The target was a Toprim domain-containing protein from Planococcaceae.

Target sequence: MHAVLVVEGKTDARAVRRVVHSNVAILQTYGTMSEYDIEQLLEPYESEPLFTMFDRDRTGDRLRAQCDALFFEAVHLVPPEPNVEVAETPPDVLRLIVAPYYALRKKDWL

Starting antibody Fv (VH and VL, each numbered sequentially): VH: EVQLVESGGGLVQPGGSLRLSCAASGFDIRFRFMHWVRQAPGKGLEWVASINAVGGKIYYADSVKGRFTISADTSKNTAYLQMNSLRAEDTAVYYCARIKFRGPFLYWGQGTLVTVSS VL: DIQMTQSPSSLSASVGDRVTITCRASQSISDYLAWYQQKPGKAPKLLIYSTSNLHSGVPSRFSGSRSGTDFTLTISSLQPEDFATYYCQQSYGGIATFGQGTKVEIK

Here is the predicted structure of the unmutated complex.
């Protein structure tokens, strides 16, 4: 298991799946999960590197703050401007976001 | 399993220096805050410093700012505390610690004793 | 800077007594408070995290609660092995702050 990457929904998960190593666990929070539910979701991955990728908008900001309250060590990856939604961000932009992190990137990118 | 092992403690004169090491196993320190917490003989716990290498976040207690430097060598999975300009009040057992979720220190090393005395 | 004010600094109680230790945070820390037990010569052990969640293996006589910024550790029936010093710790963000500690002694 390389890492855990938390996204908001199914379309985000499909988008990031194409750009991260196959051993990365991609988990969906769904916007209505309680803090308890998120904690339970992440408990099996307590010692793995934790990343998030949420939209660049108010909802994404709230999700990042919620994750910070629970997991201070999460690394937040945010679509660079002008992109807003993770699901709509071009794959080559998503690759650039994850490339610095060995725990996320596919090995043959180097 | 997570393990933390401190080393580098000893006897040092006031004004001297020591470097403490915390060798970690069971996780990658790159993605976790590493913490130093100290306890003077007969006294309470005092947080000293924290580092998160990926985020570039480093924090110090006011009592050690300017004198102590926390660092990490991610290739050795080891955190360090460089202690300079040591004072008698720095005498303590120094623990390396890592949090679990929500910030409790679940993982502690055995501690290493630093004695600052003339 | 979040300050944790813990009281009392020490107490004496008999086996079977109900013991209450309090910590007050100088500002809101939500539920991000932990309780530790420490015996002489040993590293602290986690008892309770997130205000009220018992860490695995901790006896059910230990409990935690919150009212606003006031946090309470309760031992419902003190046992001889509960002789120790207890610390609260706020776990909000990357900076940790401990209470001053409460030494629990048996009469």
């Amino acid at each position: 298991m390389h890492a855990v990457l938390v996204v908001e929904g199914k379309t985000d998960a499909r988008a990031v799946r194409r750009v991260v190593h196959s051993n990365v666990a991609i988990l969906q929070t769904y916007g209505t999960m309680s803090e308890y539910d998120i904690e339970q979701l992440l408990e099996p991955y307590e010692s793995e590197p934790l990343f998030t990728m949420f939209d660049r908008d108010r909802t994404g900001d709230r999700l990042r703050a919620q994750c910070d309250a629970l997991f201070f060590e999460a690394v937040h990856l945010v679509p660079p401007e002008p992109n807003v939604e993770v699901a709509e961000t071009p794959p080559d932009v998503l690759r650039l976001i994850v490339a610095p992190y060995y725990a996320l990137r596919k090995k043959d990118w180097l | 399993e997570v393990q933390l092992v401190e080393s580098g403690g000893g006897l040092v004169q006031p004004g001297g220096s020591l470097r403490l090491s915390c060798a970690a196993s069971g996780f990658d320190i790159r993605f976790r805050f590493m913490h130093w917490v100290r306890q003077a003989p007969g006294k309470g716990l005092e947080w000293v410093a924290s580092i998160n290498a990926v985020g570039g976040k480093i924090y110090y207690a006011d009592s050690v700012k300017g004198r102590f430097t926390i660092s990490a060598d991610t290739s050795k999975n080891t955190a360090y505390l460089q202690m300079n300009s040591l004072r008698a009040e720095d005498t303590a057992v120094y623990y390396c610690a890592r949090i679990k979720f929500r910030g409790p220190f679940l993982y502690w090393g055995q501690g290493t004793l630093v004695t600052v005395s003339s | 800077d979040i300050q944790m004010t813990q009281s009392p600094s020490s107490l004496s109680a008999s086996v079977g007594d109900r013991v209450t230790i309090t910590c007050r945070a100088s500002q809101s820390i939500s539920d991000y408070l932990a309780w530790y037990q420490q015996k002489p010569g040993k590293a602290p052990k986690l008892l309770i995290y997130s205000t009220s969640n018992l860490h695995s293996g901790v006896p059910s006589r230990f409990s935690g609660s919150r009212s606003g910024t006031d946090f309470t550790l309760t031992i419902s029936s003190l046992q001889p092995e509960d002789f120790a010093t207890y610390y609260c710790q706020q776990s909000y963000g990357g900076i940790a702050t401990f209470g001053q500690g409460t030494k629990v002694e048996i009469k």

Nothing was measured experimentally; all structures and outcomes described here are computational predictions.

Following VH G103→R in CDR-H3, the binder was predicted to bind more weakly than the starting design. Neither could be placed reliably on the target, so no contact explained the cost of exchanging a flexible glycine for a long, charged side chain. The starting design remained the reference, the best design so far.

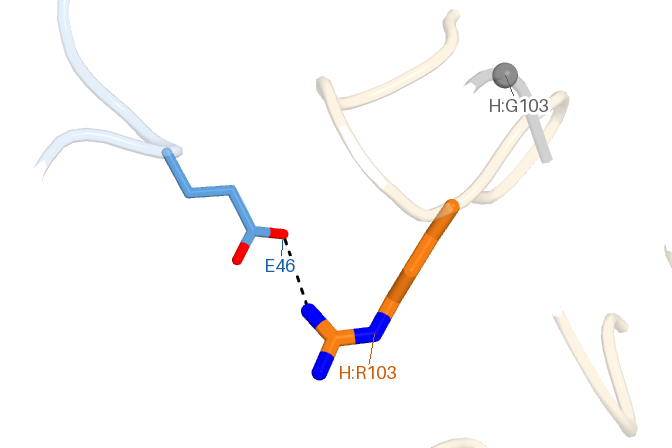
VH G103→R near target E46, with the earlier binder superimposed on the variant's pose (old side chain gray, new side chain orange, target residues blue). Each close-up shows one of several predicted models, with close polar atoms joined by dashes; the discussion ignores those that don't recur across predictions.

With VH F101→L included in CDR-H3, the binder was expected to underperform the reference. Leucine preserved hydrophobic character but removed the aromatic ring. The binding mode was still uncertain, leaving the loss without a structural explanation, and the change was discarded.

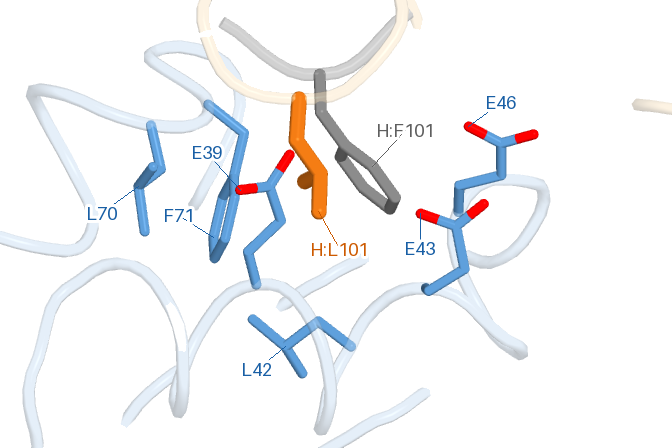
VH F101→L with target E39, L42, E43, E46, L70 and F71.

Introducing VH F33→Y in CDR-H1 and VH K100→Y in CDR-H3 decreased predicted affinity. The first change added a hydroxyl, and the second replaced a positive charge with an aromatic ring. No dependable pose emerged, and the two effects could not be separated. Neither change was kept.

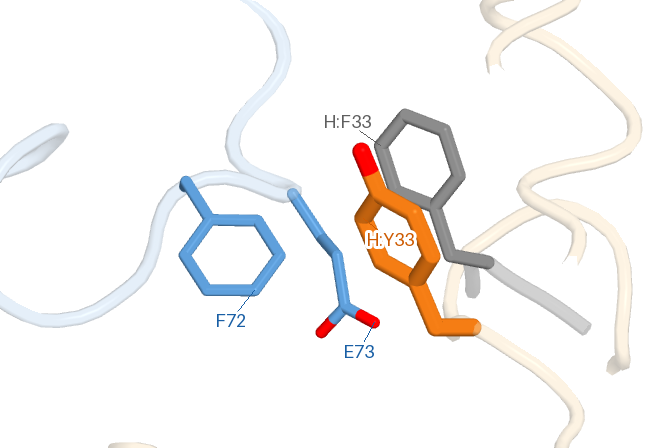
VH F33→Y beside target F72 and E73.

The modelled grip of the VH G55→R variant tightened, and the Fv now adopted a defined pose. The new CDR-H2 arginine hydrogen-bonded to the backbone of target F72 and A74 and lay against target E73. Exposed carbonyls in a loop can accept hydrogen bonds from a long, basic side chain, so arginine probably supplied an anchor that glycine could not. This variant became the reference.

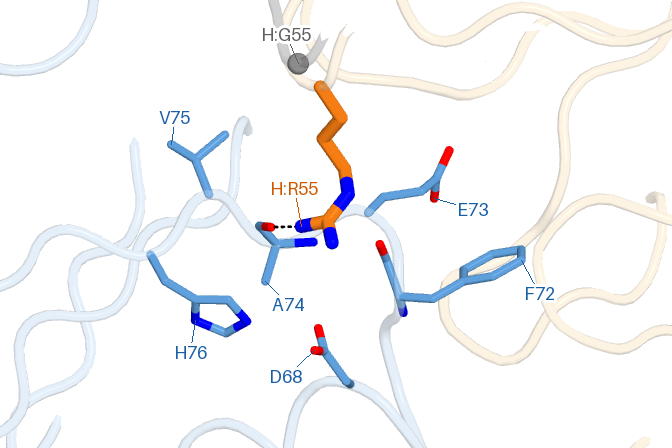
VH G55→R with target D68 and the stretch from F72 to H76.

For VH F101→H with VH Y107→H, both in CDR-H3, the computed effect on binding was a large decrease. In the reference, VH F101 rested against target L42, E46 and F71, while VH Y107 hydrogen-bonded to target E46. With the two histidines, the defined pose was lost. Histidine may have been too polar for the first site or too short for the second, and the pair was rejected.

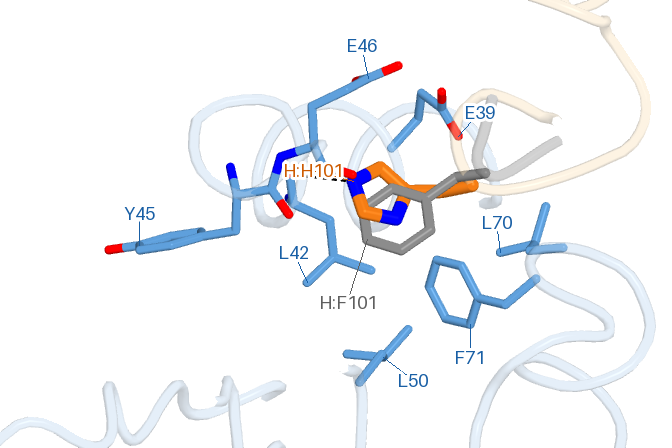
VH F101→H among target E39, L42, Y45, E46, L50, L70 and F71.

Modelling of VH R98→N with VH F101→Y placed the variant far below the reference. VH R98, at the base of CDR-H3, had formed a salt bridge with target E46 and a hydrogen bond with target S47. The variant had no reliable pose. A short, neutral asparagine could not reproduce that salt bridge, a plausible cause, although this comparison did not exclude an effect of the tyrosine. The reference was retained.

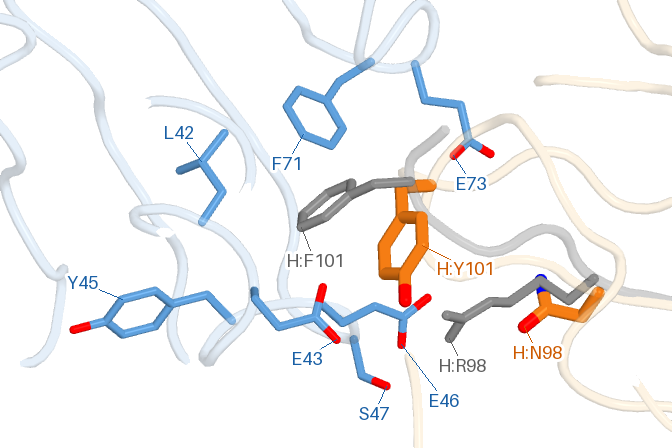
VH R98→N and VH F101→Y, superimposed on the earlier design's pose, near target L42, E46, S47 and F71.

Following VH F101→Y and VL T51→A, the binder was predicted to bind more strongly. The tyrosine maintained packing against target E46 and F71, though not L42, while VL position 51 in CDR-L2 made no consistent target contact with either side chain. These contacts did not explain the gain. Tyrosine was evidently tolerated, however, which pointed to VH R98→N as the likelier cause of the preceding loss. Both changes entered the reference.

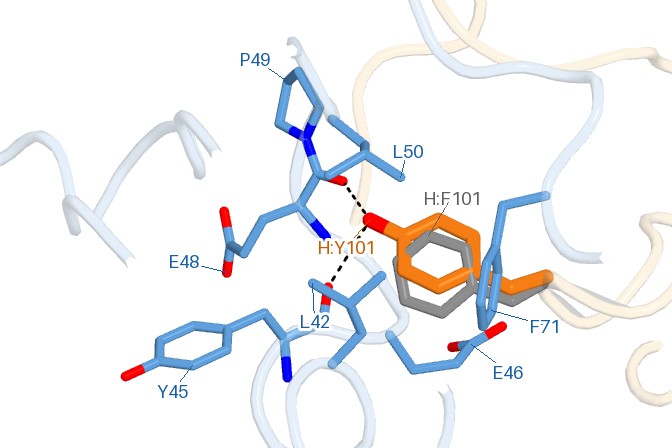
VH F101→Y with target L42, Y45, E46, E48, P49, L50 and F71.

With VH R30→Y included in CDR-H1, the binder was expected to outbind the reference. Arginine had packed against target Y102, whereas tyrosine only grazed it, and the hydrogen bond from VH Y107 to target E46 disappeared. The contacts therefore offered no reason for the improvement. The change was carried forward.

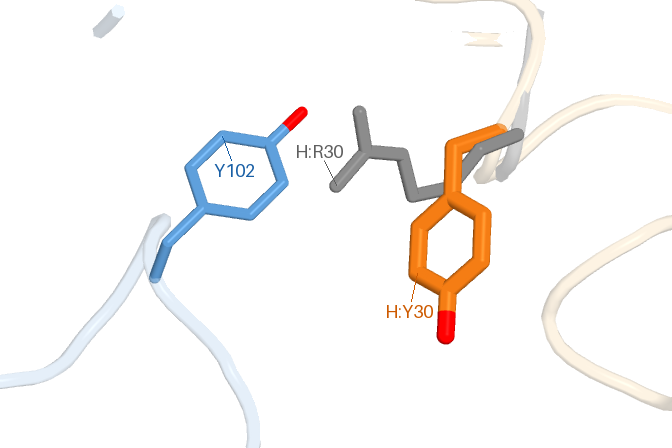
VH R30→Y beside target Y102.

Introducing VH F27→W and VH D28→L into CDR-H1 greatly decreased predicted affinity. Tryptophan, like phenylalanine, made only marginal contact with target S47. VH D28 had touched target M1 and hydrogen-bonded to target Y102, whereas leucine simply leaned on that tyrosine. Recovery of the bond between VH Y107 and target E46 did not compensate. Loss of the aspartate's hydrogen bond was a plausible cause, although the bulkier tryptophan may also have contributed. Both changes were dropped.

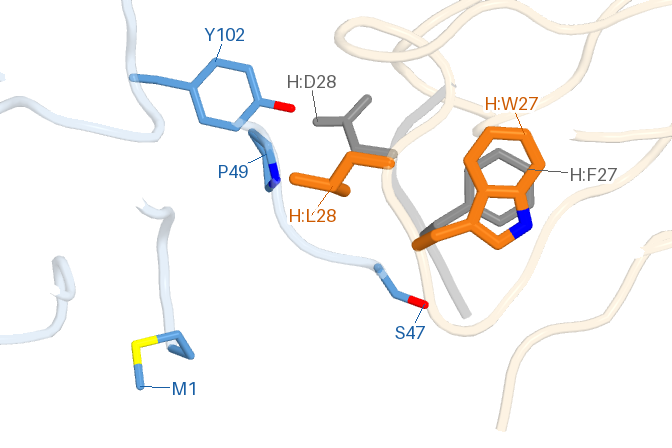
VH F27→W and VH D28→L with target M1, S47, P49 and Y102.

The modelled grip of the variant carrying VH R102→Q and VL Y49→E neither tightened nor loosened appreciably. In CDR-H3, glutamine gave up the salt bridge to target E35 but gained a hydrogen bond to the backbone of target A69, preserving both the packing and the main-chain hydrogen bond with target L70. The VL framework change removed a glancing contact with target E39. Elsewhere, VH Y30 settled against target Y102 and VH Y107 bonded to target E46, while VH Y101 lost a hydrogen bond that it made to target E43 in the reference. Gains and losses may have cancelled, and the reference stood.

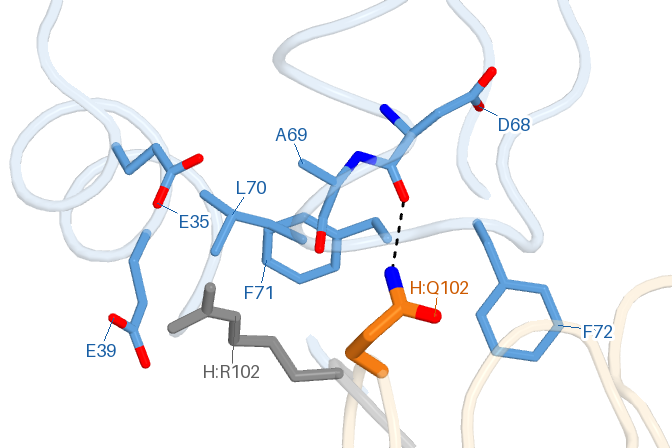
VH R102→Q with target E35, E39 and the stretch from D68 to F72.

For VH K100→Y with the reversion VH Y101→F, the computed effect on binding was an increase. Lysine had scarcely reached target E46, whereas VH Y100 packed against it and hydrogen-bonded to target E43. VH F101 gave up its predecessor's bond to that same glutamate and contacted target L42, E43, E46 and F71. Contacts also formed between VH Y30 and target Y102, VH R55 and target E73, and VH Y107 and target E46. The adjacent rings appeared to divide the polar and hydrophobic roles between them. VH K100→Y had earlier been part of a losing pair, but with a different partner and before a pose was established. This variant became the reference.

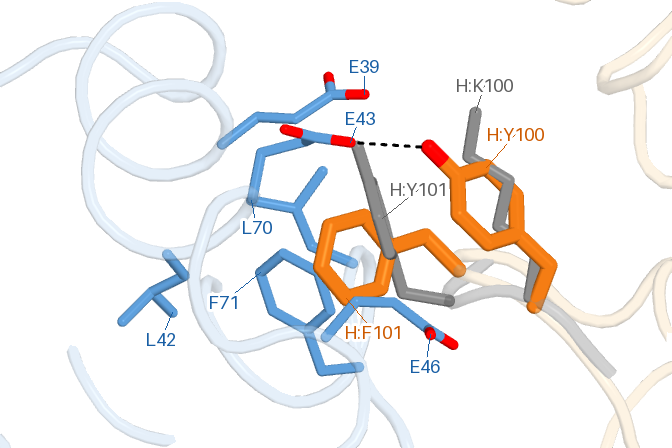
VH K100→Y and VH Y101→F with target E39, L42, E43, E46, L70 and F71.

Modelling of VH N52→M with VH R55→K, both in CDR-H2, placed the variant above the reference. Methionine lay against target E73, which asparagine had only brushed. Lysine preserved the hydrogen bonds to the backbone of target F72 and A74, while its packing shifted from target E73 to V75. In CDR-L1, VL Y32 gained packing and a backbone hydrogen bond at target A69. Fuller coverage around an intact anchor may have explained the gain, though neither change was tested alone. Both were kept.

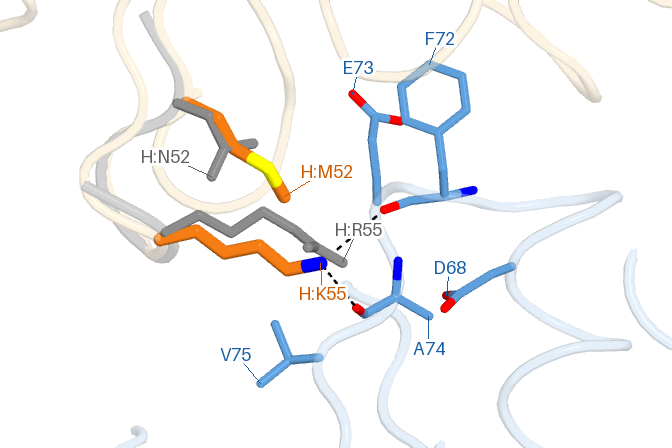
VH N52→M and VH R55→K with target D68, F72, E73, A74 and V75.

Following VH F31→H in CDR-H1, the binder was predicted to bind much more weakly. Phenylalanine had spanned target P49, F51, Y102 and A103, whereas histidine reached only the first two. This single change suggested that the largely nonpolar patch needed a large hydrophobic ring, for which the smaller, more polar imidazole was a poor substitute. VH F31 was retained.

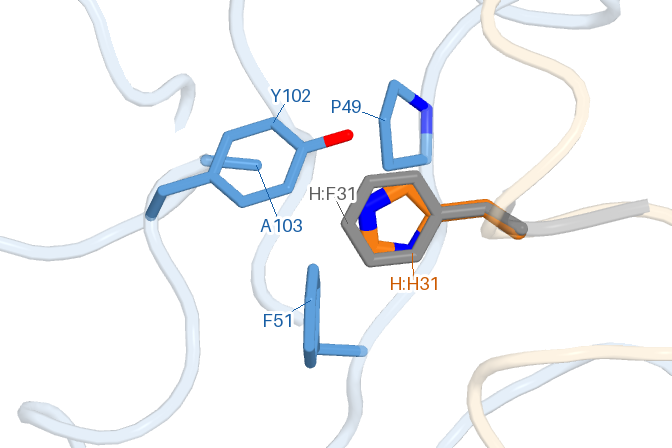
VH F31→H with target P49, F51, Y102 and A103.

The modelled grip of the variant carrying VH F31→V and VH Y100→F loosened sharply. Valine contacted target F51, V75 and Y101 but abandoned P49, Y102 and A103. Lacking the hydroxyl, VH F100 lost the bond to target E43 and only skimmed target E46 and S47. Hydrogen bonds from VH D28 to target Y102 and from VH R32 to the backbone of target E46 also vanished, while VH Y30 moved from target Y102 to Y101 and VH R102 picked up target F71. Either change could have unsettled the interface, and neither was kept.

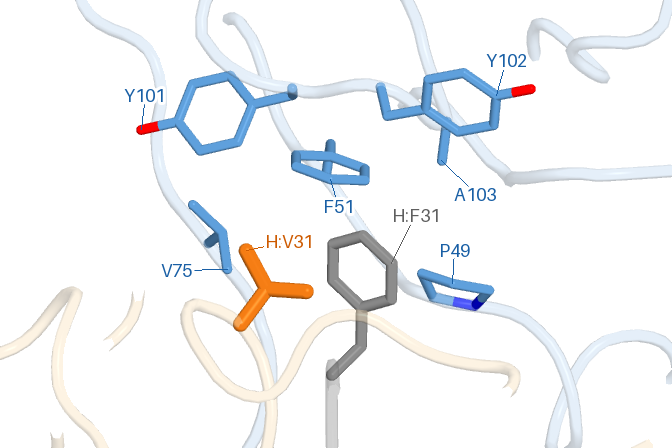
VH F31→V with target P49, F51, V75, Y101, Y102 and A103.

For VL N53→D, the computed effect on binding was negligible. This CDR-L2 position had no persistent contact with the target before or after the change, which probably explained why the added negative charge mattered little. The reference was unchanged.

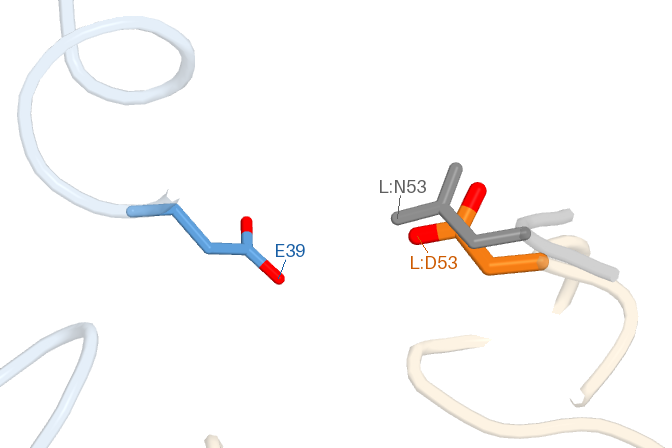
VL N53→D with target E39.

Modelling of VH R32→M with VH F101→L placed the variant below the reference. In CDR-H1, VH R32 had formed salt bridges with target E46 and E73 and a hydrogen bond to the backbone of the former; methionine offered only packing against target S47, E48 and E73. Leucine kept target F71 but lost the helix residues E39, E43 and E46. VH I99 also left target E73, and VH Y100 lost its bond to target E43. New contacts from VH R98 and VH Y107 to target E46, and from VL Y32 to target E35, did not make up the difference. The missing charge and the missing ring were both plausible causes, and the pair was discarded.

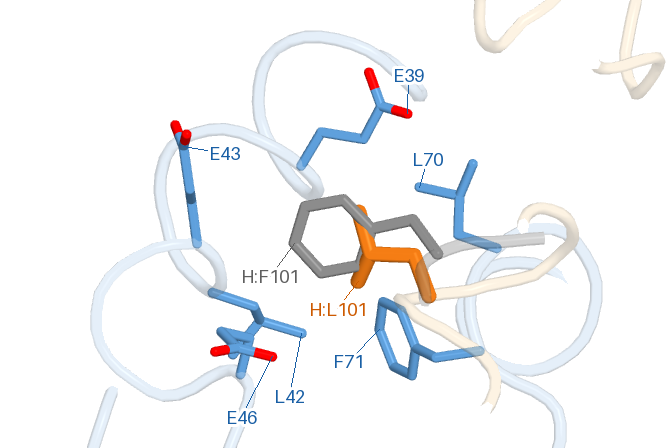
VH F101→L with target E39, L42, E43, E46, L70 and F71.

The best design overall was the reference established by VH N52→M and VH R55→K. It differed from the start by VH R30→Y, VH N52→M, VH G55→K, VH K100→Y and VL T51→A. Its interface was modelled with confidence, and it was predicted to bind far better than the starting Fv.

Final sequence: VH: EVQLVESGGGLVQPGGSLRLSCAASGFDIYFRFMHWVRQAPGKGLEWVASIMAVKGKIYYADSVKGRFTISADTSKNTAYLQMNSLRAEDTAVYYCARIYFRGPFLYWGQGTLVTVSS VL: DIQMTQSPSSLSASVGDRVTITCRASQSISDYLAWYQQKPGKAPKLLIYSASNLHSGVPSRFSGSRSGTDFTLTISSLQPEDFATYYCQQSYGGIATFGQGTKVEIK

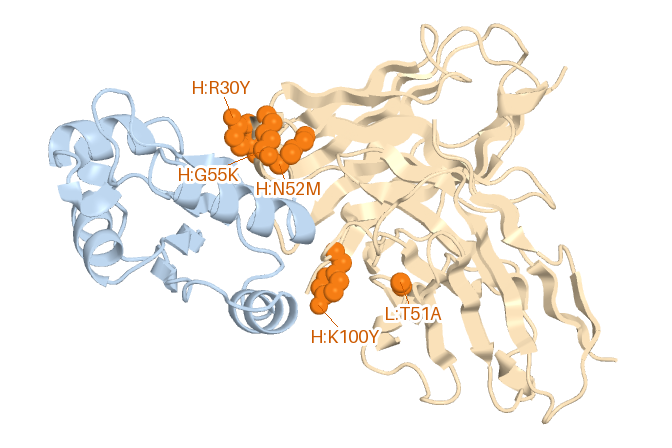
The final complex, with the target in pale blue, the binder in pale orange and side chains that differ from the start as orange spheres.

Taken together, the predictions favored a binder that met the target's glutamates with basic and hydrogen-bonding side chains and covered the neighboring nonpolar patches with aromatic rings. The clearest single-change evidence supported a long, basic residue at VH 55, reaching the backbone of target F72 and A74, and phenylalanine at VH 31, covering target P49, F51, Y102 and A103. Tyrosine at VH 30 was also favored, for no evident structural reason.

Paired changes suggested arginines at VH 32 and VH 98 for target E46, with the former also bridging to target E73. They likewise supported aspartate at VH 28 for target Y102, methionine at VH 52 against target E73, tyrosine at VH 100 for target E43, and phenylalanine or tyrosine at VH 101 against target F71. VH carried most of the interface, with VL Y32 and VL Y92 adding hydrogen bonds to the backbone of target A69 and D68, respectively.

The predictions disfavored variants that placed histidine or a smaller aliphatic residue at VH 31 or VH 101, removed the charge at VH 28, VH 32 or VH 98, or put arginine at VH 103 in the starting design. Not every salt bridge appeared essential: a variant with glutamine at VH 102, which kept the main-chain bond to target L70, was predicted to bind about as well as its reference.